# Reshaping a helical minibinder against a WXG100 protein

The target, a WXG100 family type VII secretion target from Intrasporangiaceae: MLPTPEGGGGGDKKGMDPSKVQDVISRLGKAKADLQHAKQDADQAAHKLASAWHGPDSTRFQSQWKNDATHIDQTVLDVTEMHKRLQAELSEQRAASN

The starting minibinder, 94 residues long: LRRVRRMMRKLLRLLRRMVRRHVEYAEGGDPDIAKILFKIISKIAAAFLALFPILADLVAAVDDDDTTTTDDDDEEEELLEEIRRLMRKLKRLA

Backbone model:
């Protein structure tokens, strides 16, 4: 039924535990979605800030935020790629254990 | 996956830079603006800080403790402490 966890979840160093890898995959997918949602909310708030805050400091903030938002988007892409790689590696590991 | 640690540091540096900028603008400005600045960054910071331990667990699952992780771990801890301190400061200003 369940695997026997001799090491109590932290014993000897072996390959990846499939249950732990699956957990990381699930958590990573959710965290990626949360980051995308947070970025959308942040963009909306930054846009509204432009209506309430005027002057050269506001202009500079908006420019810097635009740049930072691009880097956040790139982070989401990098996490997406890693998420796909983990799924592929898990599949390969299970096939190799056949 | 050996590049995951580099990505972790890049994420923390990006977050620190963003939070530091928001604090700088909040210090110089109207409390109402500081409140909006906090709103912009707070969800982003929460998402990055939630993502970071997942990446750390992934690195631990690879089980390569023989790598040169000591110096990298120190930088990551310093970045995390600074981010938390800056977020507390920003919340205080808001």
């Amino acid at each position: 039924m369940l695997p026997t966890p001799e090491g109590g979840g932290g014993g000897d160093k072996k390959g990846m535990d499939p249950s732990k890898v699956q957990d990381v995959i699930s958590r990573l997918g959710k965290a990626k979605a949360d980051l995308q949602h947070a970025k959308q909310d942040a963009d909306q708030a930054a846009h509204k800030l432009a209506s309430a805050w005027h002057g050269p400091d506001s202009t500079r903030f908006q420019s810097q935020w635009k740049n930072d938002a691009t880097h956040i988007d790139q982070t989401v892409l990098d996490v997406t790629e890693m998420h796909k790689r983990l799924q592929a590696e898990l599949s390969e590991q299970r096939a190799a254990s056949n | 996956l050996r590049r995951v640690r580099r990505m972790m540091r890049k994420l923390l540096r990006l977050l620190r830079r963003m939070v530091r900028r928001h604090v700088e603008y909040a210090e110089g400005g109207d409390p109402d603006i500081a409140k909006i600045l906090f709103k912009i960054i707070s969800k982003i910071a929460a998402a990055f800080l939630a993502l970071f331990p997942i990446l750390a667990d992934l690195v631990a699952a690879v089980d390569d403790d023989d790598t040169t992780t000591t110096d990298d771990d120190d930088e990551e801890e310093e970045l995390l402490e600074e981010i938390r301190r800056l977020m507390r400061k920003l919340k205080r200003l808001a």

The site was largely helical, running from the target's Val24 and Leu28, past Ala38 and Ala42, to Trp53 and Phe61, then back along Asp68 and Ile72 to Met82. The binder covered it with two helices. Nothing here was measured: all structures and effects on binding are a model's predictions. Each mutant was built from, and compared with, the parent sequence, meaning the best design up to that point.

## The first helix and the middle of the second

The first mutant was R17Y+D63N. The binder's Arg17 had formed a salt bridge with the target's Asp68 and a hydrogen bond to His71, while Asp63 sat in a loop with no lasting contact. Predicted affinity was essentially unchanged, so the parent stayed. Tyr17 only grazed Asp68, and the binder's Arg21 traded its own bridge to Asp68 for a hydrogen bond to the target's Gln64. These ion pairs appeared dispensable, perhaps because water competes for them.

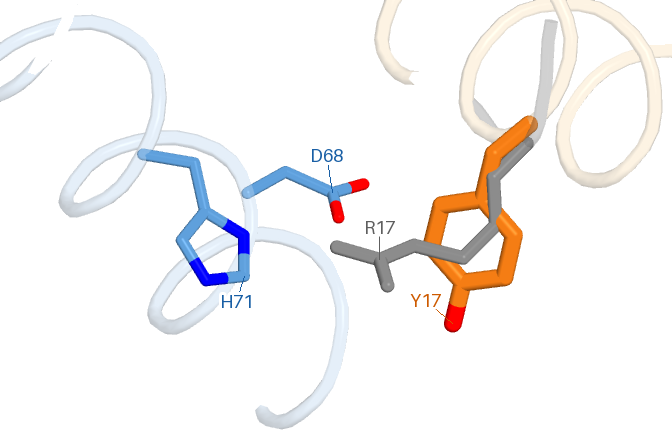
R17Y beside the target's Asp68 and His71, with the old side chain gray, the new one orange and target residues blue. Only one of the repeated predictions is pictured each time, with dashes for its possible hydrogen bonds; only those that persist from model to model count as bonds in the text.

In R21Q+I44Q, the binder gave up Arg21, which had met the target's Gln64 and Asp68, and Ile44, which had rested against Ala38, Lys39, Ala42 and Ile72. The result was a predicted loss. Gln21 kept only Gln64, and Gln44 hydrogen-bonded to the backbone of Ala38 but left Ala42. Since the Asp68 bridge had already seemed expendable, a polar amide in a mostly nonpolar patch was the likelier cause.

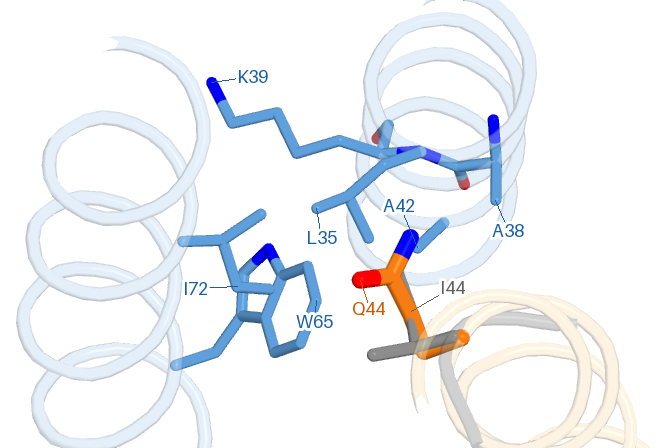
I44Q among the target's Leu35, Ala38, Lys39, Ala42, Trp65 and Ile72.

Next came L37P+D65K. The binder's Leu37 had leaned on the target's Phe61, and its loop residue Asp65 had no stable partner. This pair was predicted to be damaging. Neither new residue engaged the target, and the binder's Ile40 lost the target's Ala46 and Trp65. Proline lacks a backbone amide hydrogen and may have distorted the second helix here, besides removing the leucine's contact.

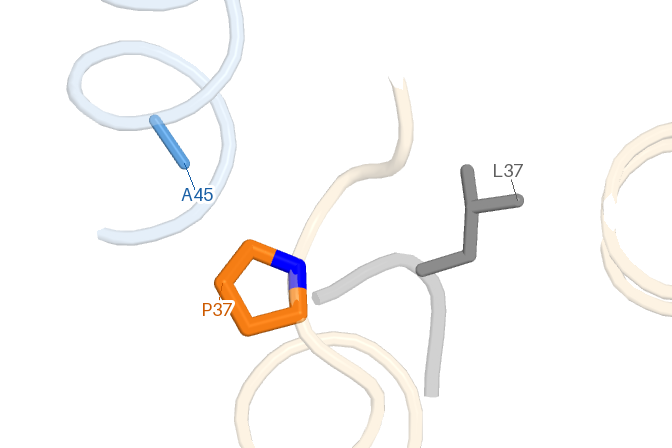
L37P near the target's Ala45, with the old binder laid onto the new pose.

L14N+A47S altered the binder's Leu14, which had lain against the target's His71, and Ala47, which had faced Leu35. Both replacements were predicted to be tolerated, without displacing the parent. Asn14 let go of His71, while Ser47 still met Leu35. The histidine contact probably contributed little, and serine was apparently small enough to stand in for alanine.

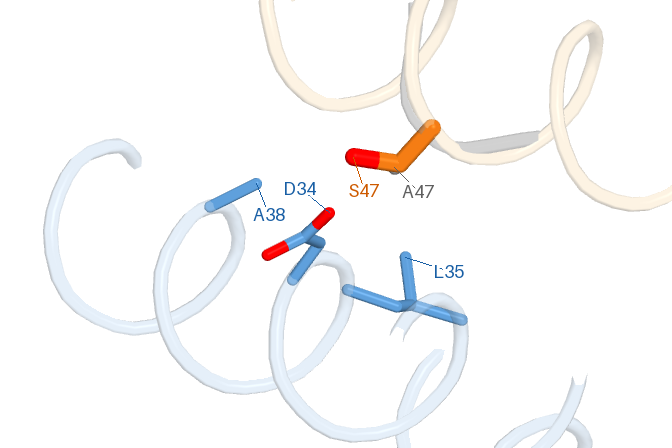
A47S beside the target's Asp34, Leu35 and Ala38.

L1D+I44P+D65T returned to the binder's Ile44 and its patch around the target's Ala38 and Ile72. It also changed Leu1, which had brushed the target's Leu86, and the unengaged loop residue Asp65. This brought a predicted gain, and the mutant became the parent. Pro44 sat against Ala38 and Ala42, the binder's Phe48 reached the target's Ile72 and Thr75, and neither Asp1 nor Thr65 held a contact. A compact nonpolar ring may have suited the alanine surface better than glutamine had, though the credit could not be divided among the replacements.

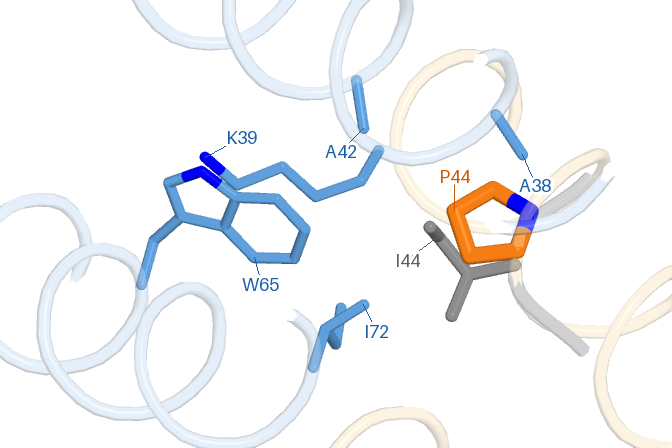
I44P with the target's Ala38, Lys39, Ala42, Trp65 and Ile72.

## The second helix and the connecting loop

A47R+I54H replaced the binder's Ala47, opposite the target's Leu35, and Ile54, which had covered Arg27 and Leu28. The predicted loss was large. No reliable bound arrangement emerged, so new contacts could not be read. Arginine may have been too bulky where alanine and serine had fitted, or histidine a poor match for Leu28.

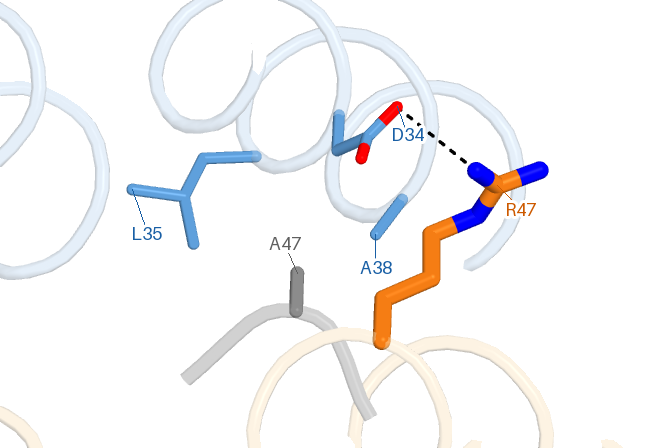
A47R with the target's Asp34, Leu35 and Ala38.

G29K+A61L changed the binder's Gly29, in the loop between the helices and without a partner, and Ala61, which had just reached the target's Met16. Predicted affinity was higher, and both replacements were carried forward. Lys29 lay against the target's Trp53, and Leu61 against Lys20, Val21 and Val24, although the binder's Ile33 lost the target's Leu49. Longer side chains had probably extended the buried surface at both ends of the site.

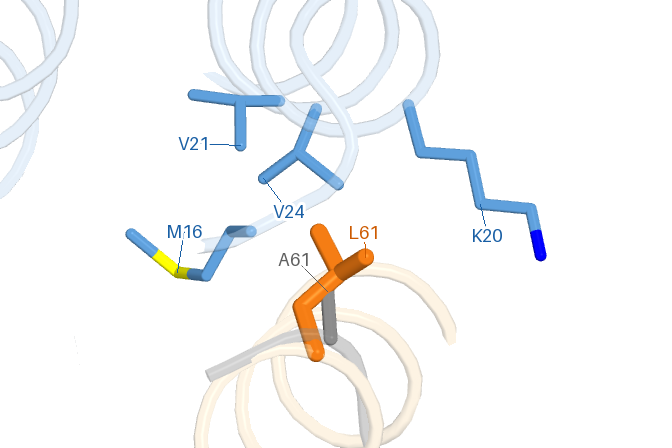
A61L facing the target's Met16, Lys20, Val21 and Val24.

In the new parent, the binder's Ile33 touched the target's Trp53, and Ile40 nestled among Ala45, Ala46, Leu49, Phe61 and Trp65. Replacing them, in I33Y+I40V, was predicted to be damaging. Tyr33 kept Trp53, but the binder's Lys29 lost it, and Val40 no longer reached Leu49 or Phe61. Valine, a carbon shorter, may have underfilled the pocket, while tyrosine may have crowded the loop.

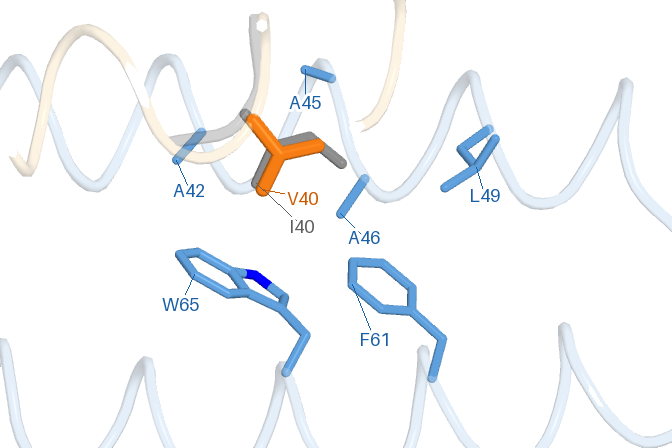
I40V amid the target's Ala42, Ala45, Ala46, Leu49, Phe61 and Trp65.

## Around the target's Met82 and its aromatic cluster

M7L+K29V involved the binder's Met7, which had spanned the target's Asp78, Val79 and Met82, and Lys29, beside Trp53. The combination was predicted to be advantageous and became the parent. Leu7 retained Asp78 and Met82, Val29 stayed on Trp53, and the binder's Ile33 picked up the target's Ala52. Such small shifts did not clearly explain the result, though less flexible side chains may have cost less to immobilize.

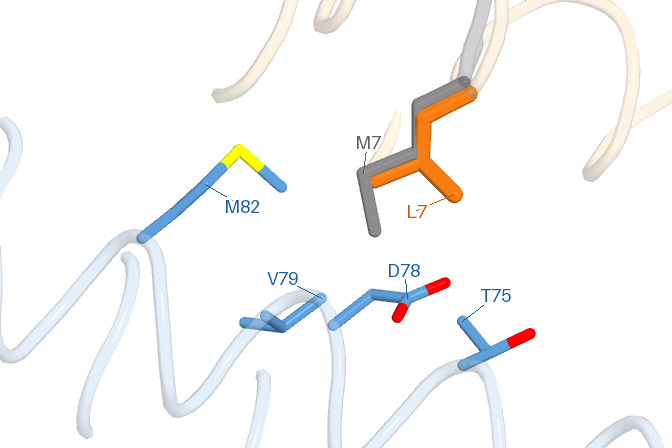
M7L alongside the target's Thr75, Asp78, Val79 and Met82.

Y25Q+L51V removed the binder's Tyr25, which had touched the target's Trp53, Asp57 and Phe61 and hydrogen-bonded to Gln64, along with Leu51, which had met Val79. Predicted affinity was lower. Gln25 kept only Phe61, and Val51 met Ala31 instead of Val79. Glutamine probably could not replace a broad ring that covered aromatic neighbors while also offering a hydroxyl, although the shorter valine may have contributed.

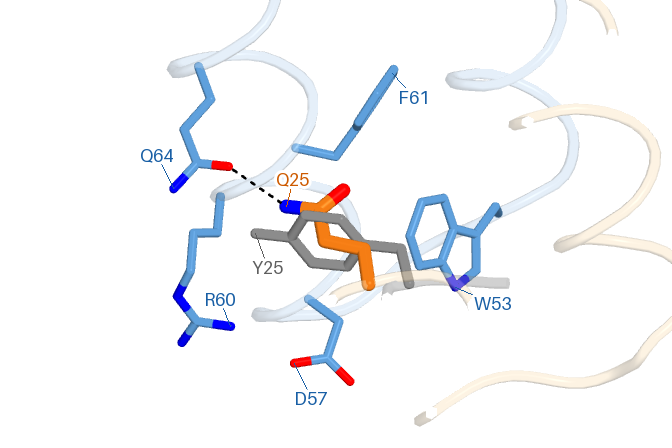
Y25Q with the target's Trp53, Asp57, Arg60, Phe61 and Gln64.

The binder's Lys43 had rested on the target's Ala38 and formed a salt bridge with Asp41. K43I+D64E+T65A changed it together with two loop residues that had no persistent contacts. A large predicted loss followed. Ile43 still met Ala38 but could not pair with Asp41, and the binder's Pro44 came away from Ala38. Glu64 merely skimmed the target's Met16, and Ala65 stayed unengaged. This salt bridge may have mattered more than those to Asp68, though loop effects could not be excluded.

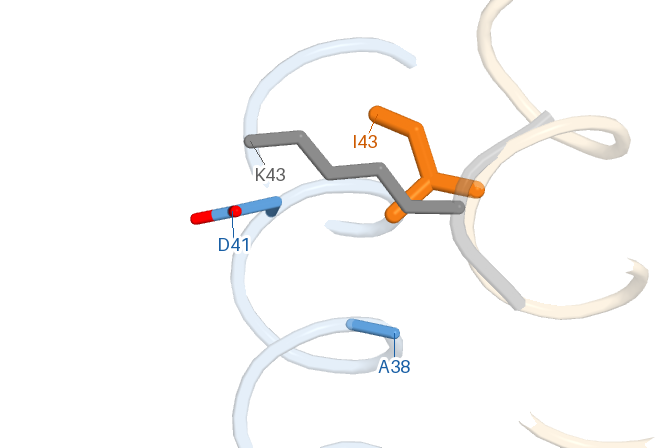
K43I beside the target's Ala38 and Asp41.

L14Y+I40S revisited the binder's Leu14, next to the target's His71, and Ile40, in the pocket lined by Leu49, Phe61 and Trp65. It was predicted to be severely damaging. Tyr14 kept His71 and added hydrogen bonds to the target's Asp68, but Ser40 hardly reached the pocket walls. Alongside the valine mutant, this suggested that position 40 needed nonpolar bulk, for which new hydrogen bonds elsewhere did not compensate.

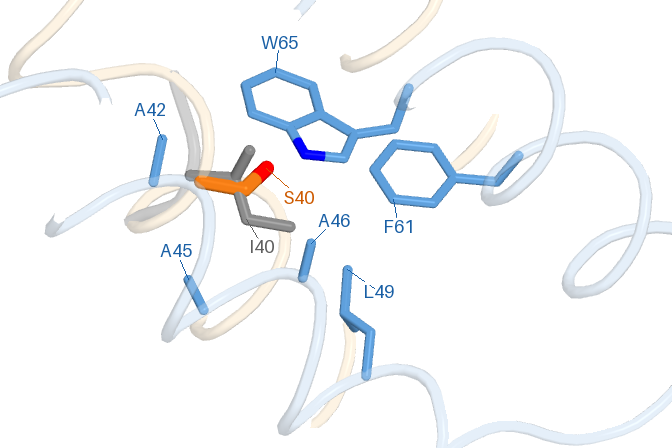
I40S amid the target's Ala42, Ala45, Ala46, Leu49, Phe61 and Trp65.

## Along the flanks of both helices

I36Y+P53E altered the binder's Ile36, which had adjoined the target's Leu49, and Pro53, in faint contact with Arg27. Predicted affinity stayed about level, and the parent was retained. Tyr36 covered both Lys48 and Leu49 of the target, while Glu53 formed no lasting pair with Arg27. Position 36 seemed to have room for a ring, with no evident benefit from the extra surface.

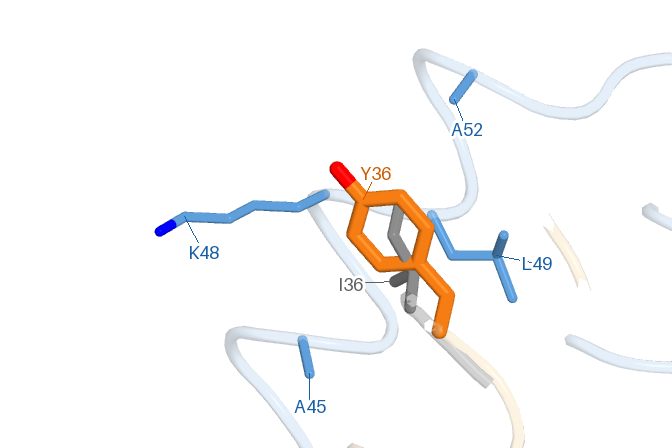
I36Y near the target's Ala45, Lys48, Leu49 and Ala52.

L14I+I36V+L58A changed three aliphatic binder residues: Leu14 by the target's His71, Ile36 by Leu49, and Leu58 against Val24 and Leu86. The mutant showed a predicted loss. Ile14 and Val36 kept their partners, whereas Ala58 was left at the limit of contact with Val24, Met82 and Leu86. Since positions 14 and 36 had accepted other replacements, a cavity at 58 was the most plausible explanation.

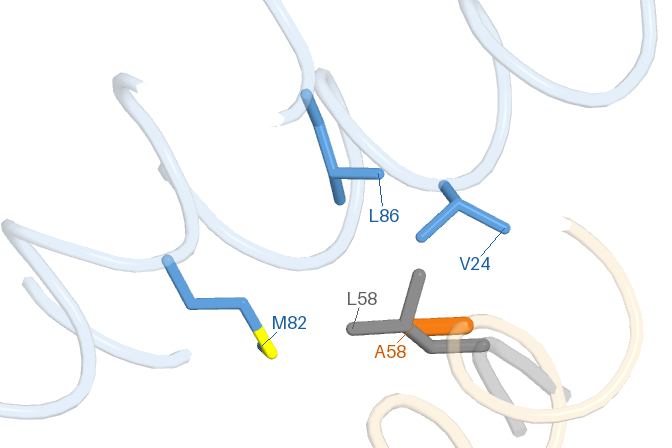
L58A facing the target's Val24, Met82 and Leu86.

R3Q+R21Y replaced two binder arginines. Arg3 had sat near the like charge of the target's Arg85, and Arg21 had met Gln64 and bridged to Asp68. The pair was predicted to be tolerated, with no clear gain, and was not kept. Gln3 hydrogen-bonded to Arg85, while Tyr21 reached the target's Phe61 and hydrogen-bonded to Asp68 and the backbone of Gln64. These interactions may simply have been worth about as much as those they replaced.

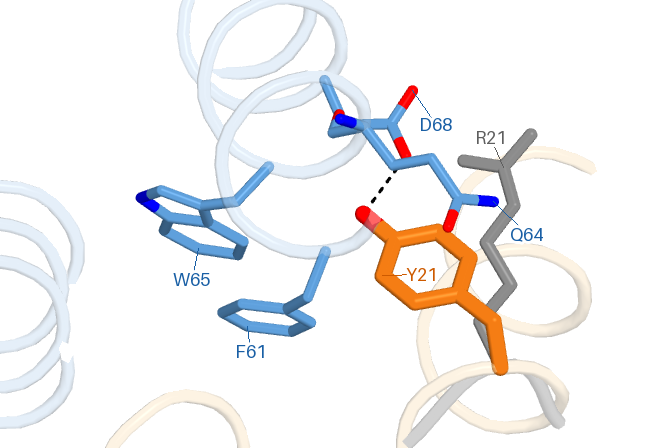
R21Y with the target's Phe61, Gln64, Trp65 and Asp68.

In M18I+I54W, the outgoing binder residues were Met18, which had reached the target's Asp68 and Ile72, and Ile54, over Arg27 and Leu28. Predicted affinity was much lower. Ile18 lost Ile72, and Trp54 kept Leu28 but exchanged Arg27 for Ala31. Both mutants with a ring at 54 had fared very poorly, suggesting a preference for an aliphatic shape, though each carried another replacement that could have been responsible.

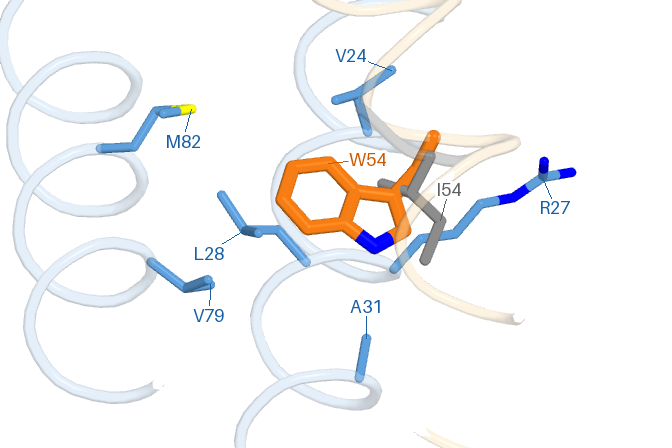
I54W among the target's Val24, Arg27, Leu28, Ala31, Val79 and Met82.

## The resulting interface and the target's preferences

The best design overall was the parent established by M7L+K29V: DRRVRRLMRKLLRLLRRMVRRHVEYAEGVDPDIAKILFKIISKPAAAFLALFPILADLVALVDDTDTTTTDDDDEEEELLEEIRRLMRKLKRLA

It differed from the start by L1D+M7L+G29V+I44P+A61L+D65T. Its predicted affinity was far higher, and its interface was modelled with confidence.

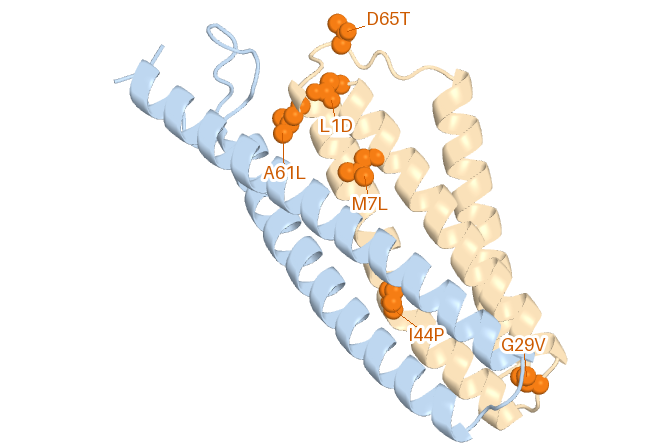
The whole final complex, with the target pale blue, the binder pale orange and side chains that differ from the start as orange spheres.

Because replacements always came in groups, each positional lesson remained an inference. The predictions favored a closely fitted nonpolar core: the binder's Ile40 in the pocket by the target's Phe61 and Trp65, Tyr25 and Val29 against Trp53, and Leu7 on Met82. They also favored aliphatic binder residues at 54, 58 and 61 over the target's Leu28 and Val24, compact ones at 44 and 47, and Lys43 paired with the target's Asp41. Binder positions 14, 17, 21 and 36 looked more permissive, and extra hydrogen bonds alone brought no predicted gain. The changes to avoid, on these predictions, were shrinking binder residues 25, 40 or 58, removing the charge at 43, and placing proline at 37, glutamine at 44, arginine at 47 or a ring at 54.